# Side-chain swaps in an antibody Fv against a FeoA domain

The starting design is an antibody Fv that sits against a FeoA domain-containing protein from the Terrabacteria group. Every structure here is a prediction, and effects on binding are computed from those models rather than measured.

Target: MTLDSANKGQKIEIINIPDANIRVQAIRLGIYEGSKLICSEKLPAGPVILQNRMQEIAIGRNLARKIKVKLV

Starting design: VH: EVQLVQSGAEVKKPGESLKISCKGSGYTSTHLYIGWVRQMPGKGLEWMGIIDIYDGDIRYSPSFQGQVTISADKSISTAYLQWSSLKASDTAMYYCARYGLPKFRADFWGQGTLVTVSS VL: DIQMTQSPSSLSASVGDRVTITCRASQSVGNYLNWYQQKPGKAPKLLIYAASSLQSGVPSRFSGSGSGTDFTLTISSLQPEDFATYYCQQIKGSALTFGQGTKVEVK

Structure prediction before any mutation:
Amino acid sequence: MTLDSANKGQKIEIINIPDANIRVQAIRLGIYEGSKLICSEKLPAGPVILQNRMQEIAIGRNLARKIKVKLV
Amino acid sequence: EVQLVQSGAEVKKPGESLKISCKGSGYTSTHLYIGWVRQMPGKGLEWMGIIDIYDGDIRYSPSFQGQVTISADKSISTAYLQWSSLKASDTAMYYCARYGLPKFRADFWGQGTLVTVSS
Amino acid sequence: DIQMTQSPSSLSASVGDRVTITCRASQSVGNYLNWYQQKPGKAPKLLIYAASSLQSGVPSRFSGSGSGTDFTLTISSLQPEDFATYYCQQIKGSALTFGQGTKVEVK
């Protein structure tokens, strides 16, 4: 599934970030293949909000459509 | 300090095109959500739509879908609102607002752009 | 499409009064509800976000309550600078609709 398909409260693992430019931006946010994160919010007119233990990360919906995840 | 600076007031005739701008500065983010809000003279706030400057994700209010074009230039952190053919009923104040974390709130607003469309 | 209805549309009050403004959503918005203040000729200013969280720099006399469909903005003791128009906005839906506004006027 893609990251933009995640729902509030789901724990996800990043499987694949297919584009090198996207991977560089994701690493700066602390997101990489194998990262386990919680989808804390998903707003229809706004971002997917992810949480690791210490910070919130906002991912735009077009970027989220390009990131593959699985439920864990 | 986060700032949104809008382009100056416009006086136009019906049928003319127009593109107004909202430039963000004063913070770094991988995403900058800029919403556009119309306020007709003496009336309330109307949400028109929103864009993520950096990934181009756009949503329109159903009332404004097809009536305006929202766009962005991420290289200069700028959002645009554009009409191909202005009508007298487009006379209004137009605000941009940044929607940010926490909780995706409109915490910073531009100063407004007054658009006057008259014969 | 979520519609927001504010009441009253206007009210008259004196300095020191407790002022209550309500906002009702056509369907549940959880706590995804913001309150704004607008003075004539000025851009709106965020007061309350997530129904009840006070924005930084906003006086503590402002408070928000509610969840789901019914929300309240309260000014515990109205000050001269609080005469303004107040708007709610929901951010749960695909369109981020405002209420029609509540004008608070001097009595």

Numbering runs sequentially along each chain. Binder residues are labelled heavy or light.

Heavy Y33 and heavy F104 lie against the target's G46 and P47, and heavy L101 rests on its strand residues I49, E56 and A58. Heavy H31 and heavy D55 hydrogen-bond to the target backbone between G60 and L63, where a loop enters a helix. Heavy K103 and light Y32 meet target E41. Each variant is compared with the working design, the best found up to that point.

## Heavy T30L

Heavy T30, in CDR-H1, leans on the target's helical L29. With leucine here, the variant outperforms the start in silico and becomes the working design.

The leucine keeps L29 and also reaches target Q25 and I59, while heavy Y33 picks up target G60. A longer nonpolar side chain probably covers this largely hydrophobic patch more fully than threonine does.

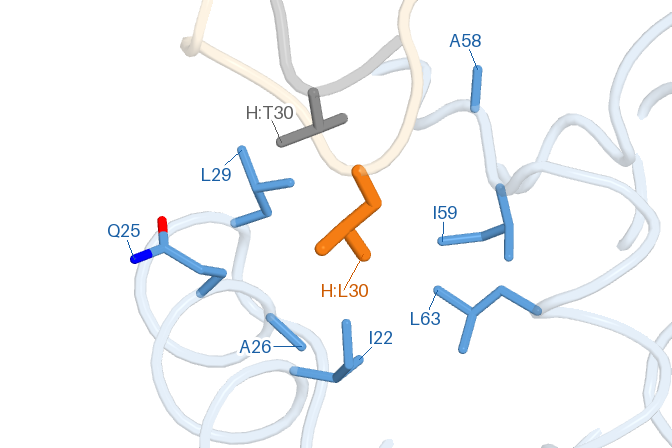
Heavy T30L near target Q25, L29 and I59, with the old side chain gray, the new one orange and target residues blue. Only one of the repeated predictions is pictured each time, with dashes for its possible hydrogen bonds; the text counts only contacts that most of the models share.

## Heavy R59Q

Heavy R59, in CDR-H2, hydrogen-bonds to the backbone of target P44 and touches A45, with its positive charge near target R61 and R65. The swap to glutamine is predicted to be neutral and is not kept.

Glutamine retains only the A45 contact. Relief from charge repulsion may be offset by the lost hydrogen bond.

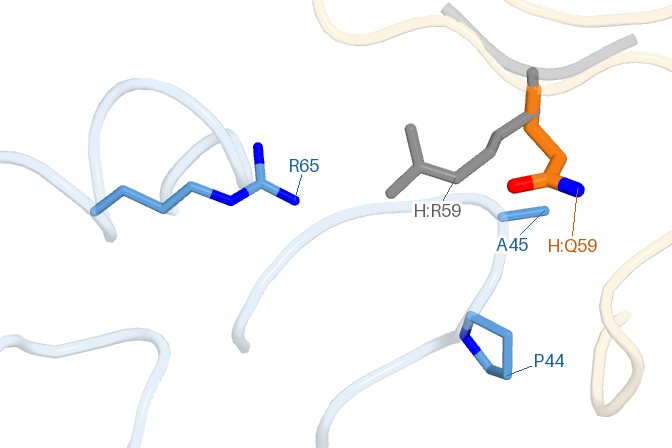
Heavy R59Q with target P44, A45 and R65.

## Heavy D55R

Heavy D55 nestles against target G60 and N62 and hydrogen-bonds to the backbone of R61, N62 and L63. The arginine variant ranks far lower, so aspartate stays.

The prediction no longer settles on a reliable complex. The first turn of a helix exposes backbone NH groups that suit a short, negative side chain. Arginine likely forfeits that pairing while bringing bulk and positive charge toward target R61.

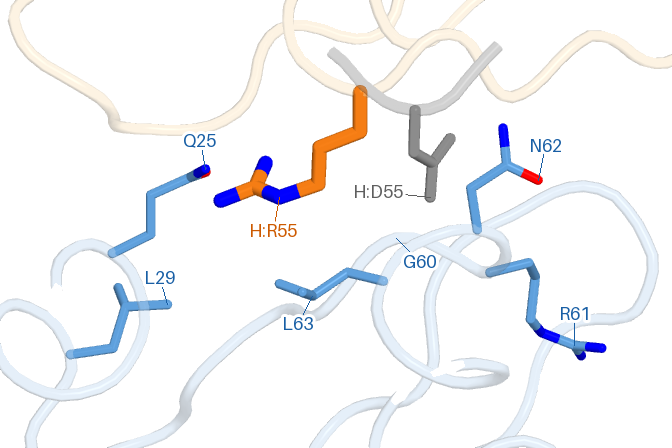
Heavy D55R beside target G60, R61, N62 and L63.

## Heavy G56H

Heavy G56 only grazes target N62. Histidine here leaves the ranking about level, and the working design stands.

The larger residue still just brushes N62, while heavy H31 loses target A58 and heavy Y33 loses target G60. The added ring seems to find nothing useful to engage.

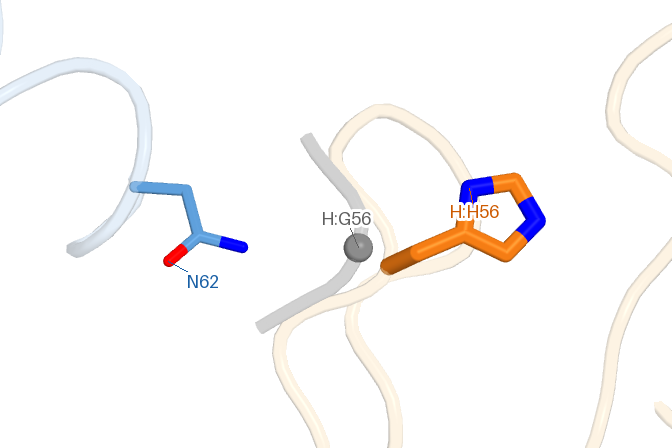
Heavy G56H next to target N62.

## Heavy L30T + heavy F104Y + light K92Y + light S94D

Heavy L30 covers target Q25, L29 and I59, and heavy F104 lies on L43, G46 and P47. In CDR-L3, light K92 skims target P44, and light S94 skims P44 and A45. The combined effect is predicted to be strongly negative, and the set is dropped.

No dependable placement emerges. Reversing the earlier leucine swap may contribute, as may adding a hydroxyl at a nonpolar contact, but this variant cannot separate the causes.

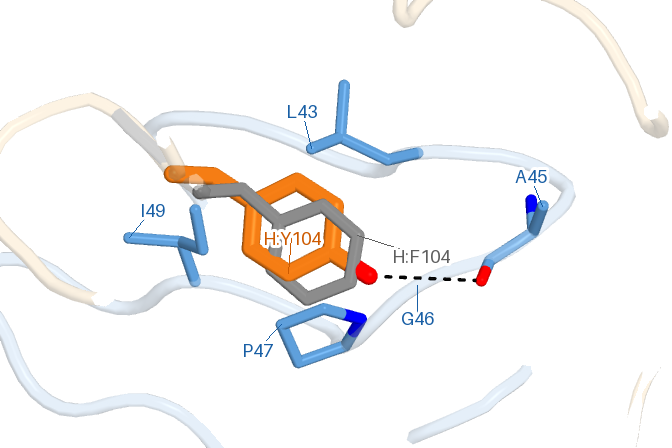
Heavy F104Y with target L43, G46, P47 and I49.

## Light I91M

Light I91 makes marginal contact with target L43. Methionine is predicted to be neutral and is not adopted.

It stays just as loosely associated with L43. Exchanging one nonpolar side chain for another probably matters little this far from the target.

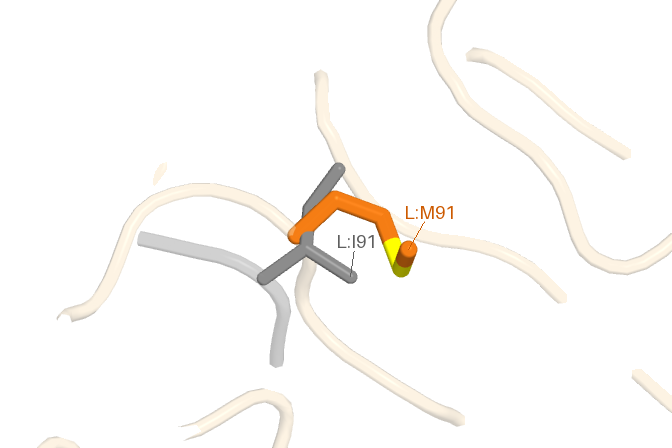
Light I91M, with no target residue near enough to be drawn.

## Heavy Y33L

Heavy Y33, in CDR-H1, rests on target G46, P47 and G60 and hydrogen-bonds to the backbone of R61. Leucine underperforms in silico, so tyrosine remains.

Only the P47 contact survives, and heavy F104 also loses target G46. Glycine and proline offer a shallow surface that a flat ring probably covers better than a branched side chain can.

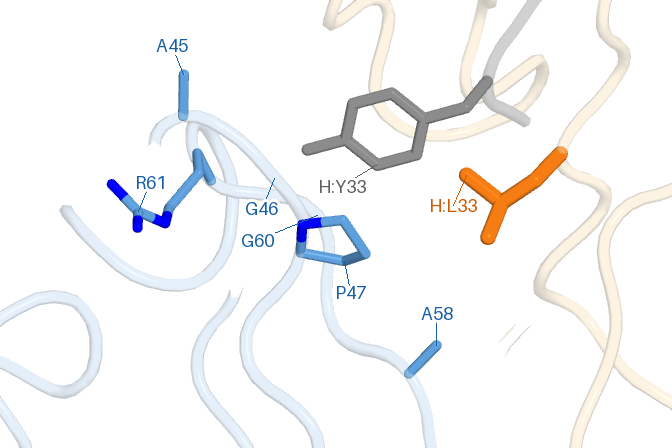
Heavy Y33L near target G46, P47, G60 and R61.

## Heavy Y33I

Isoleucine now replaces the same tyrosine, with its contacts to target G46, P47, G60 and R61. This variant ranks lower and is set aside.

Like leucine, isoleucine holds only P47. Heavy H31 gains a hydrogen bond to the backbone of target A58, apparently too little to compensate. Hydrophobic character alone does not seem sufficient at heavy position 33.

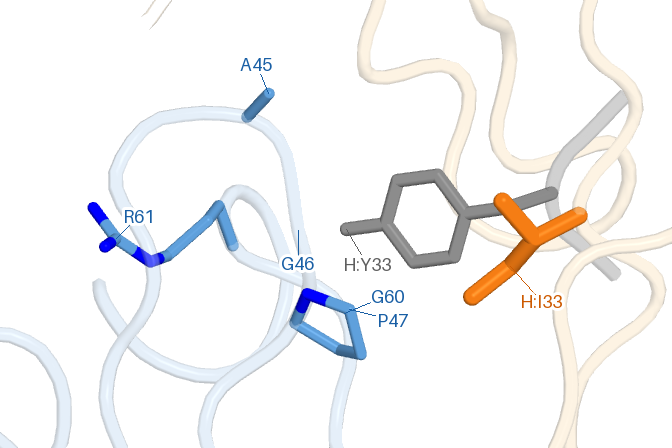
Heavy Y33I near target G46, P47, G60 and R61.

## Heavy Y33W + heavy R59S + heavy P102S + heavy F104I

Heavy Y33 and heavy F104 share target G46 and P47, heavy R59 meets P44 and A45, and heavy P102 lightly touches E56. Together, these swaps are predicted to be severely deleterious, and none is carried forward.

The model cannot place the Fv with any certainty. Altering both rings over G46 and P47 is a plausible cause, though no individual swap can be blamed from this result.

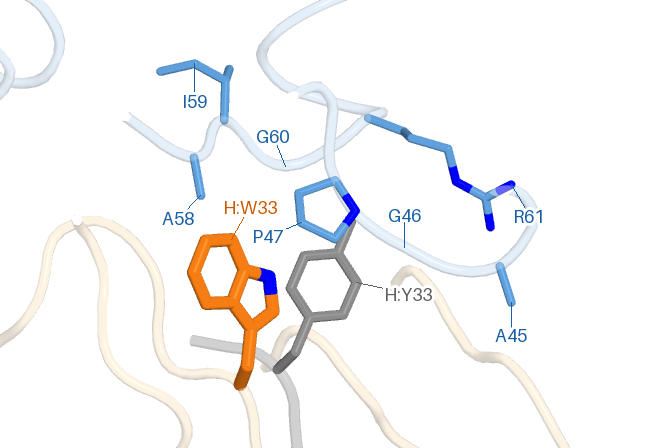
Heavy Y33W with target G46, P47, G60 and R61.

## Heavy F104I

Heavy F104, in CDR-H3, spans target L43, G46 and P47. With isoleucine as the only change, the variant ranks far lower and is discarded.

Again there is no trustworthy binding arrangement, so this swap alone could account for the preceding result. Isoleucine is nonpolar too, which suggests that the size and shape of phenylalanine matter here.

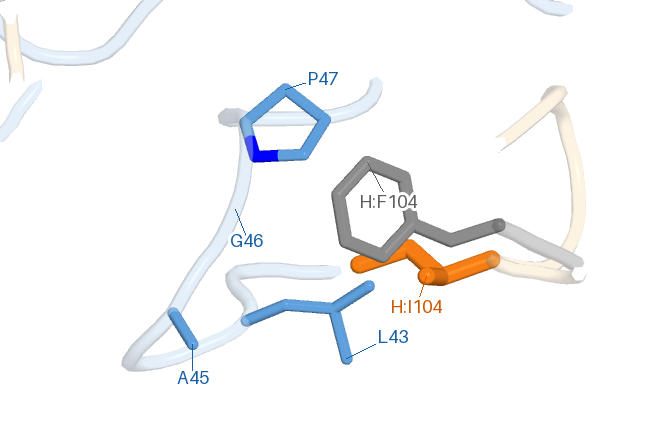
Heavy F104I laid onto the earlier design's pose, with target L43, A45, G46 and P47.

## Heavy D52E

Heavy D52, in CDR-H2, sits at the edge of contact with target G60. Glutamate makes no appreciable difference in silico, and aspartate is retained.

The contact with G60 remains faint. The swap preserves the charge, and the extra length appears to reach no new partner.

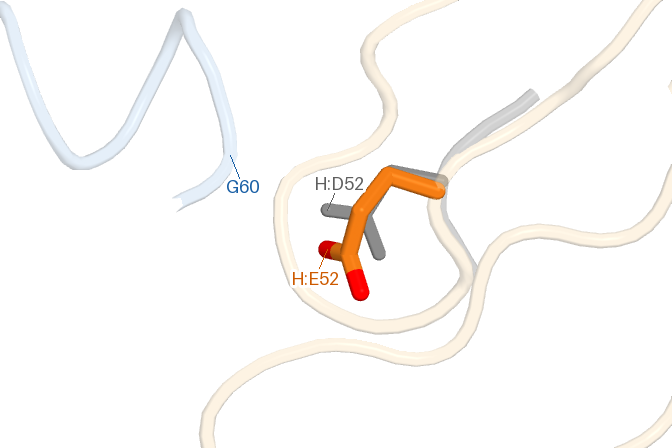
Heavy D52E next to target G60.

## Light Y32I

Light Y32, in CDR-L1, hydrogen-bonds to target E41 and lies against E41 and L43. The isoleucine variant ranks about the same, leaving the working design unchanged.

Isoleucine scarcely reaches either residue, but heavy K103 gains a salt bridge and a backbone hydrogen bond with target E56. These may balance the loss, or the tyrosine may contribute less than its contacts suggest.

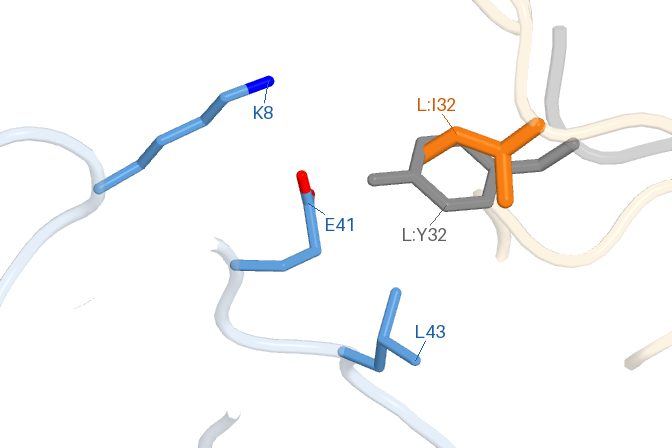
Light Y32I with target K8, E41 and L43.

## Heavy Y33N

Asparagine takes the place of heavy Y33, which covers target G46, P47 and G60 and bonds to the R61 backbone. The predicted effect is negative, and the swap is not kept.

Just a glancing contact with P47 remains. Asparagine can form hydrogen bonds, but it is probably too short to reach R61 and too small to replace the ring.

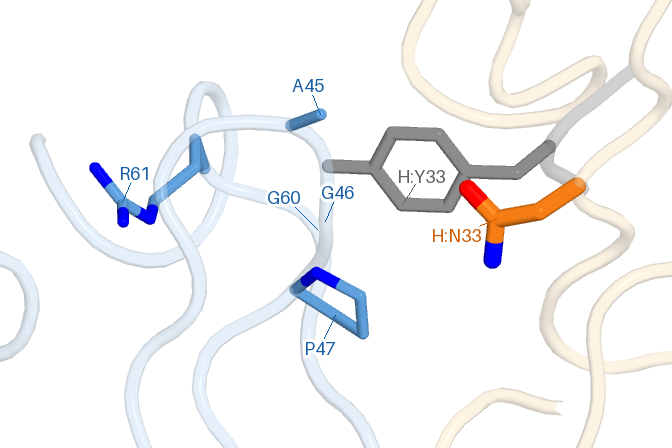
Heavy Y33N near target G46, P47, G60 and R61.

## Heavy R59V

Heavy R59 still bonds to the target's P44 backbone and touches A45, close to the like charges of R61 and R65. Valine is predicted to be beneficial, and this variant becomes the working design.

Valine keeps A45, heavy I50 joins it there, and heavy K103 gains a salt bridge and backbone hydrogen bond with target E56. Heavy H31 gives up target A58, and heavy Y33 gives up G60. Glutamine also removed the charge without a gain, so the advantage probably involves a compact nonpolar fit around A45. The E56 contacts are a weaker explanation, since they also appeared with the neutral light Y32I.

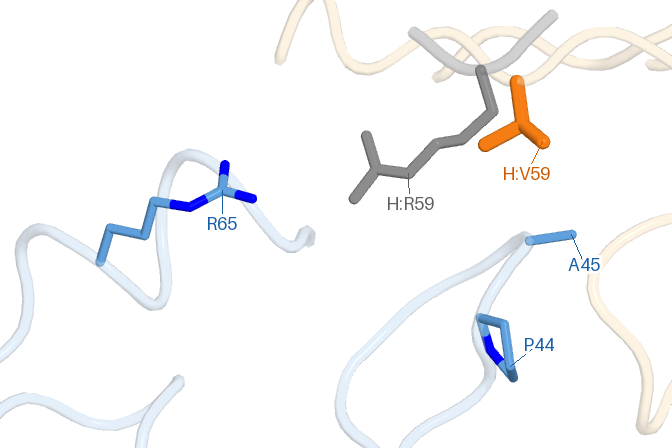
Heavy R59V with target P44, A45 and R65.

## Heavy F104Y

Tyrosine adds a hydroxyl to the ring of heavy F104, which lies over target L43, G46 and P47. The variant underperforms by a wide margin in silico, so phenylalanine stays.

The modelled complex becomes too uncertain to yield contacts. The hydroxyl may be crowded or buried without a partner. Taken with isoleucine, this suggests a close-fitting nonpolar site where aromatic character is not enough.

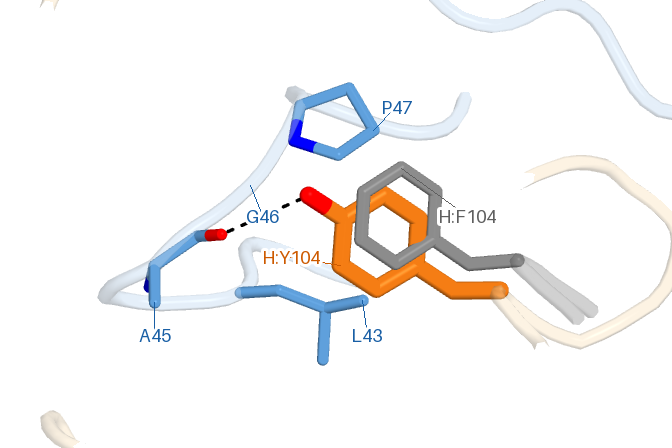
Heavy F104Y with target L43, A45, G46 and P47.

## Heavy Y33F

In the current working design, heavy Y33 contacts just target G46 and P47, without the earlier bond to R61. Phenylalanine ranks higher and is carried forward.

It touches the same residues, so the contacts do not explain the gain. One possibility is that it sheds an unpaired hydroxyl while keeping the flat ring that leucine, isoleucine and asparagine lack.

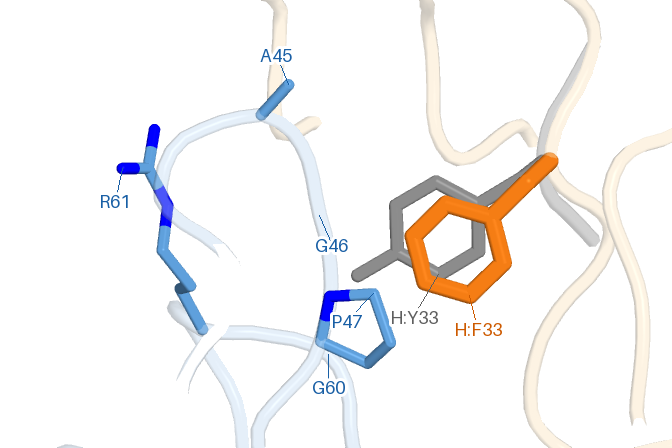
Heavy Y33F near target G46, P47, G60 and R61.

## Heavy H31L + heavy D55A + light K92N + light G93I

Heavy H31 contacts target I59, G60 and L63 and bonds to the G60 backbone, while heavy D55 bonds to the backbone from R61 to L63. Light K92 now forms a salt bridge with target E41, near the like charge of K8, and light G93 brushes P44 and A45. This variant ranks far lower and is dropped.

No convincing complex is predicted. Leucine and alanine cannot make side-chain hydrogen bonds, and asparagine cannot form the salt bridge. Losing heavy D55 is a likely factor given the arginine result, but its share is not isolated.

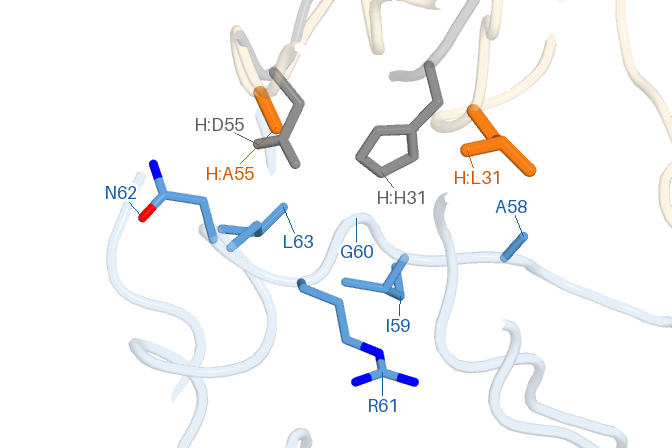
Heavy D55A + heavy H31L beside the target stretch from A58 to L63.

## Heavy L30S + heavy Y54L + heavy D57R + light L96A

Heavy L30 currently covers target Q25, A26 and L29, and heavy Y54 has no consistent target contact. Heavy D57 forms a salt bridge with target R61, and light L96 touches A45. The combination outperforms the working design in silico and replaces it.

Heavy R57 hydrogen-bonds to the backbone of target P44 and G46 and lies along R61 and N62, despite the nearby positive charges of R61 and R65. Heavy S30 only skims L29, heavy L54 just reaches Q25, and light A96 has no stable contact. The new backbone bonds may outweigh the lost salt bridge and packing, but no swap here is tested alone, so credit belongs to the set.

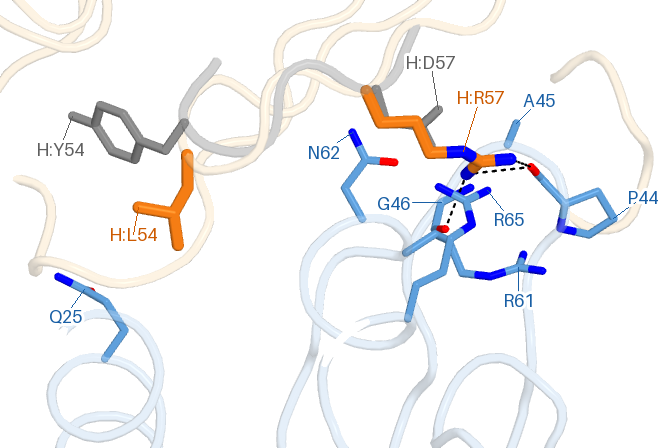
Heavy D57R + heavy Y54L with target Q25, P44, G46, R61, N62 and R65.

## The resulting design

That variant is the best overall. It ranks far higher than the start, and its interface is predicted with confidence. Relative to the start, it carries heavy T30S + heavy Y33F + heavy Y54L + heavy D57R + heavy R59V + light L96A.

Final design: VH: EVQLVQSGAEVKKPGESLKISCKGSGYTSSHLFIGWVRQMPGKGLEWMGIIDILDGRIVYSPSFQGQVTISADKSISTAYLQWSSLKASDTAMYYCARYGLPKFRADFWGQGTLVTVSS VL: DIQMTQSPSSLSASVGDRVTITCRASQSVGNYLNWYQQKPGKAPKLLIYAASSLQSGVPSRFSGSGSGTDFTLTISSLQPEDFATYYCQQIKGSAATFGQGTKVEVK

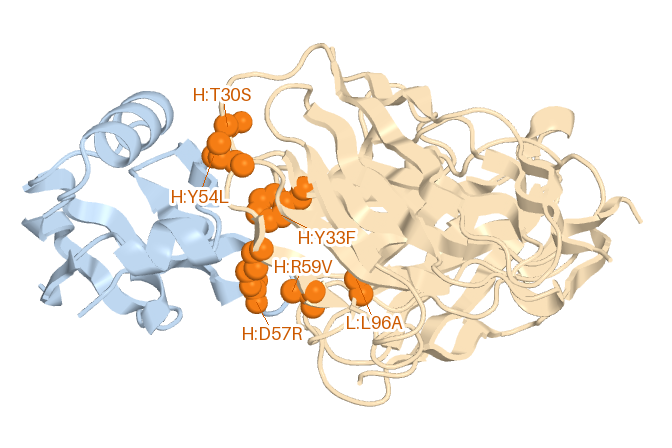
The whole final complex, with the target pale blue, the binder pale orange and side chains that differ from the start as orange spheres.

## What this target wants from a binder

The predictions favor phenylalanine at both heavy 33 and heavy 104, over the target's G46 and P47. They argue against leucine, isoleucine or asparagine at heavy 33, and strongly against isoleucine or tyrosine at heavy 104. Heavy L101 extends the nonpolar contact across target I49 and A58, though it is never varied.

At the start of the target's R61 helix, the models favor keeping heavy D55 for its backbone hydrogen bonds and avoiding arginine there. Heavy H31 bonds to target G60 alongside it, but is never tested alone. Near target A45, they prefer a small nonpolar valine at heavy 59. Arginine at heavy 57 is accommodated in the best combination, where it reaches the target backbone, so nearby like charges need not rule a residue out.

The margins look more permissive. Leucine at heavy 30 is predicted to improve on threonine, yet the best design has serine. The individual swaps at heavy 52, heavy 56, light 32 and light 91 change little. Overall, the predictions favor preserving the two rings and the aspartate while adjusting the side chains around them.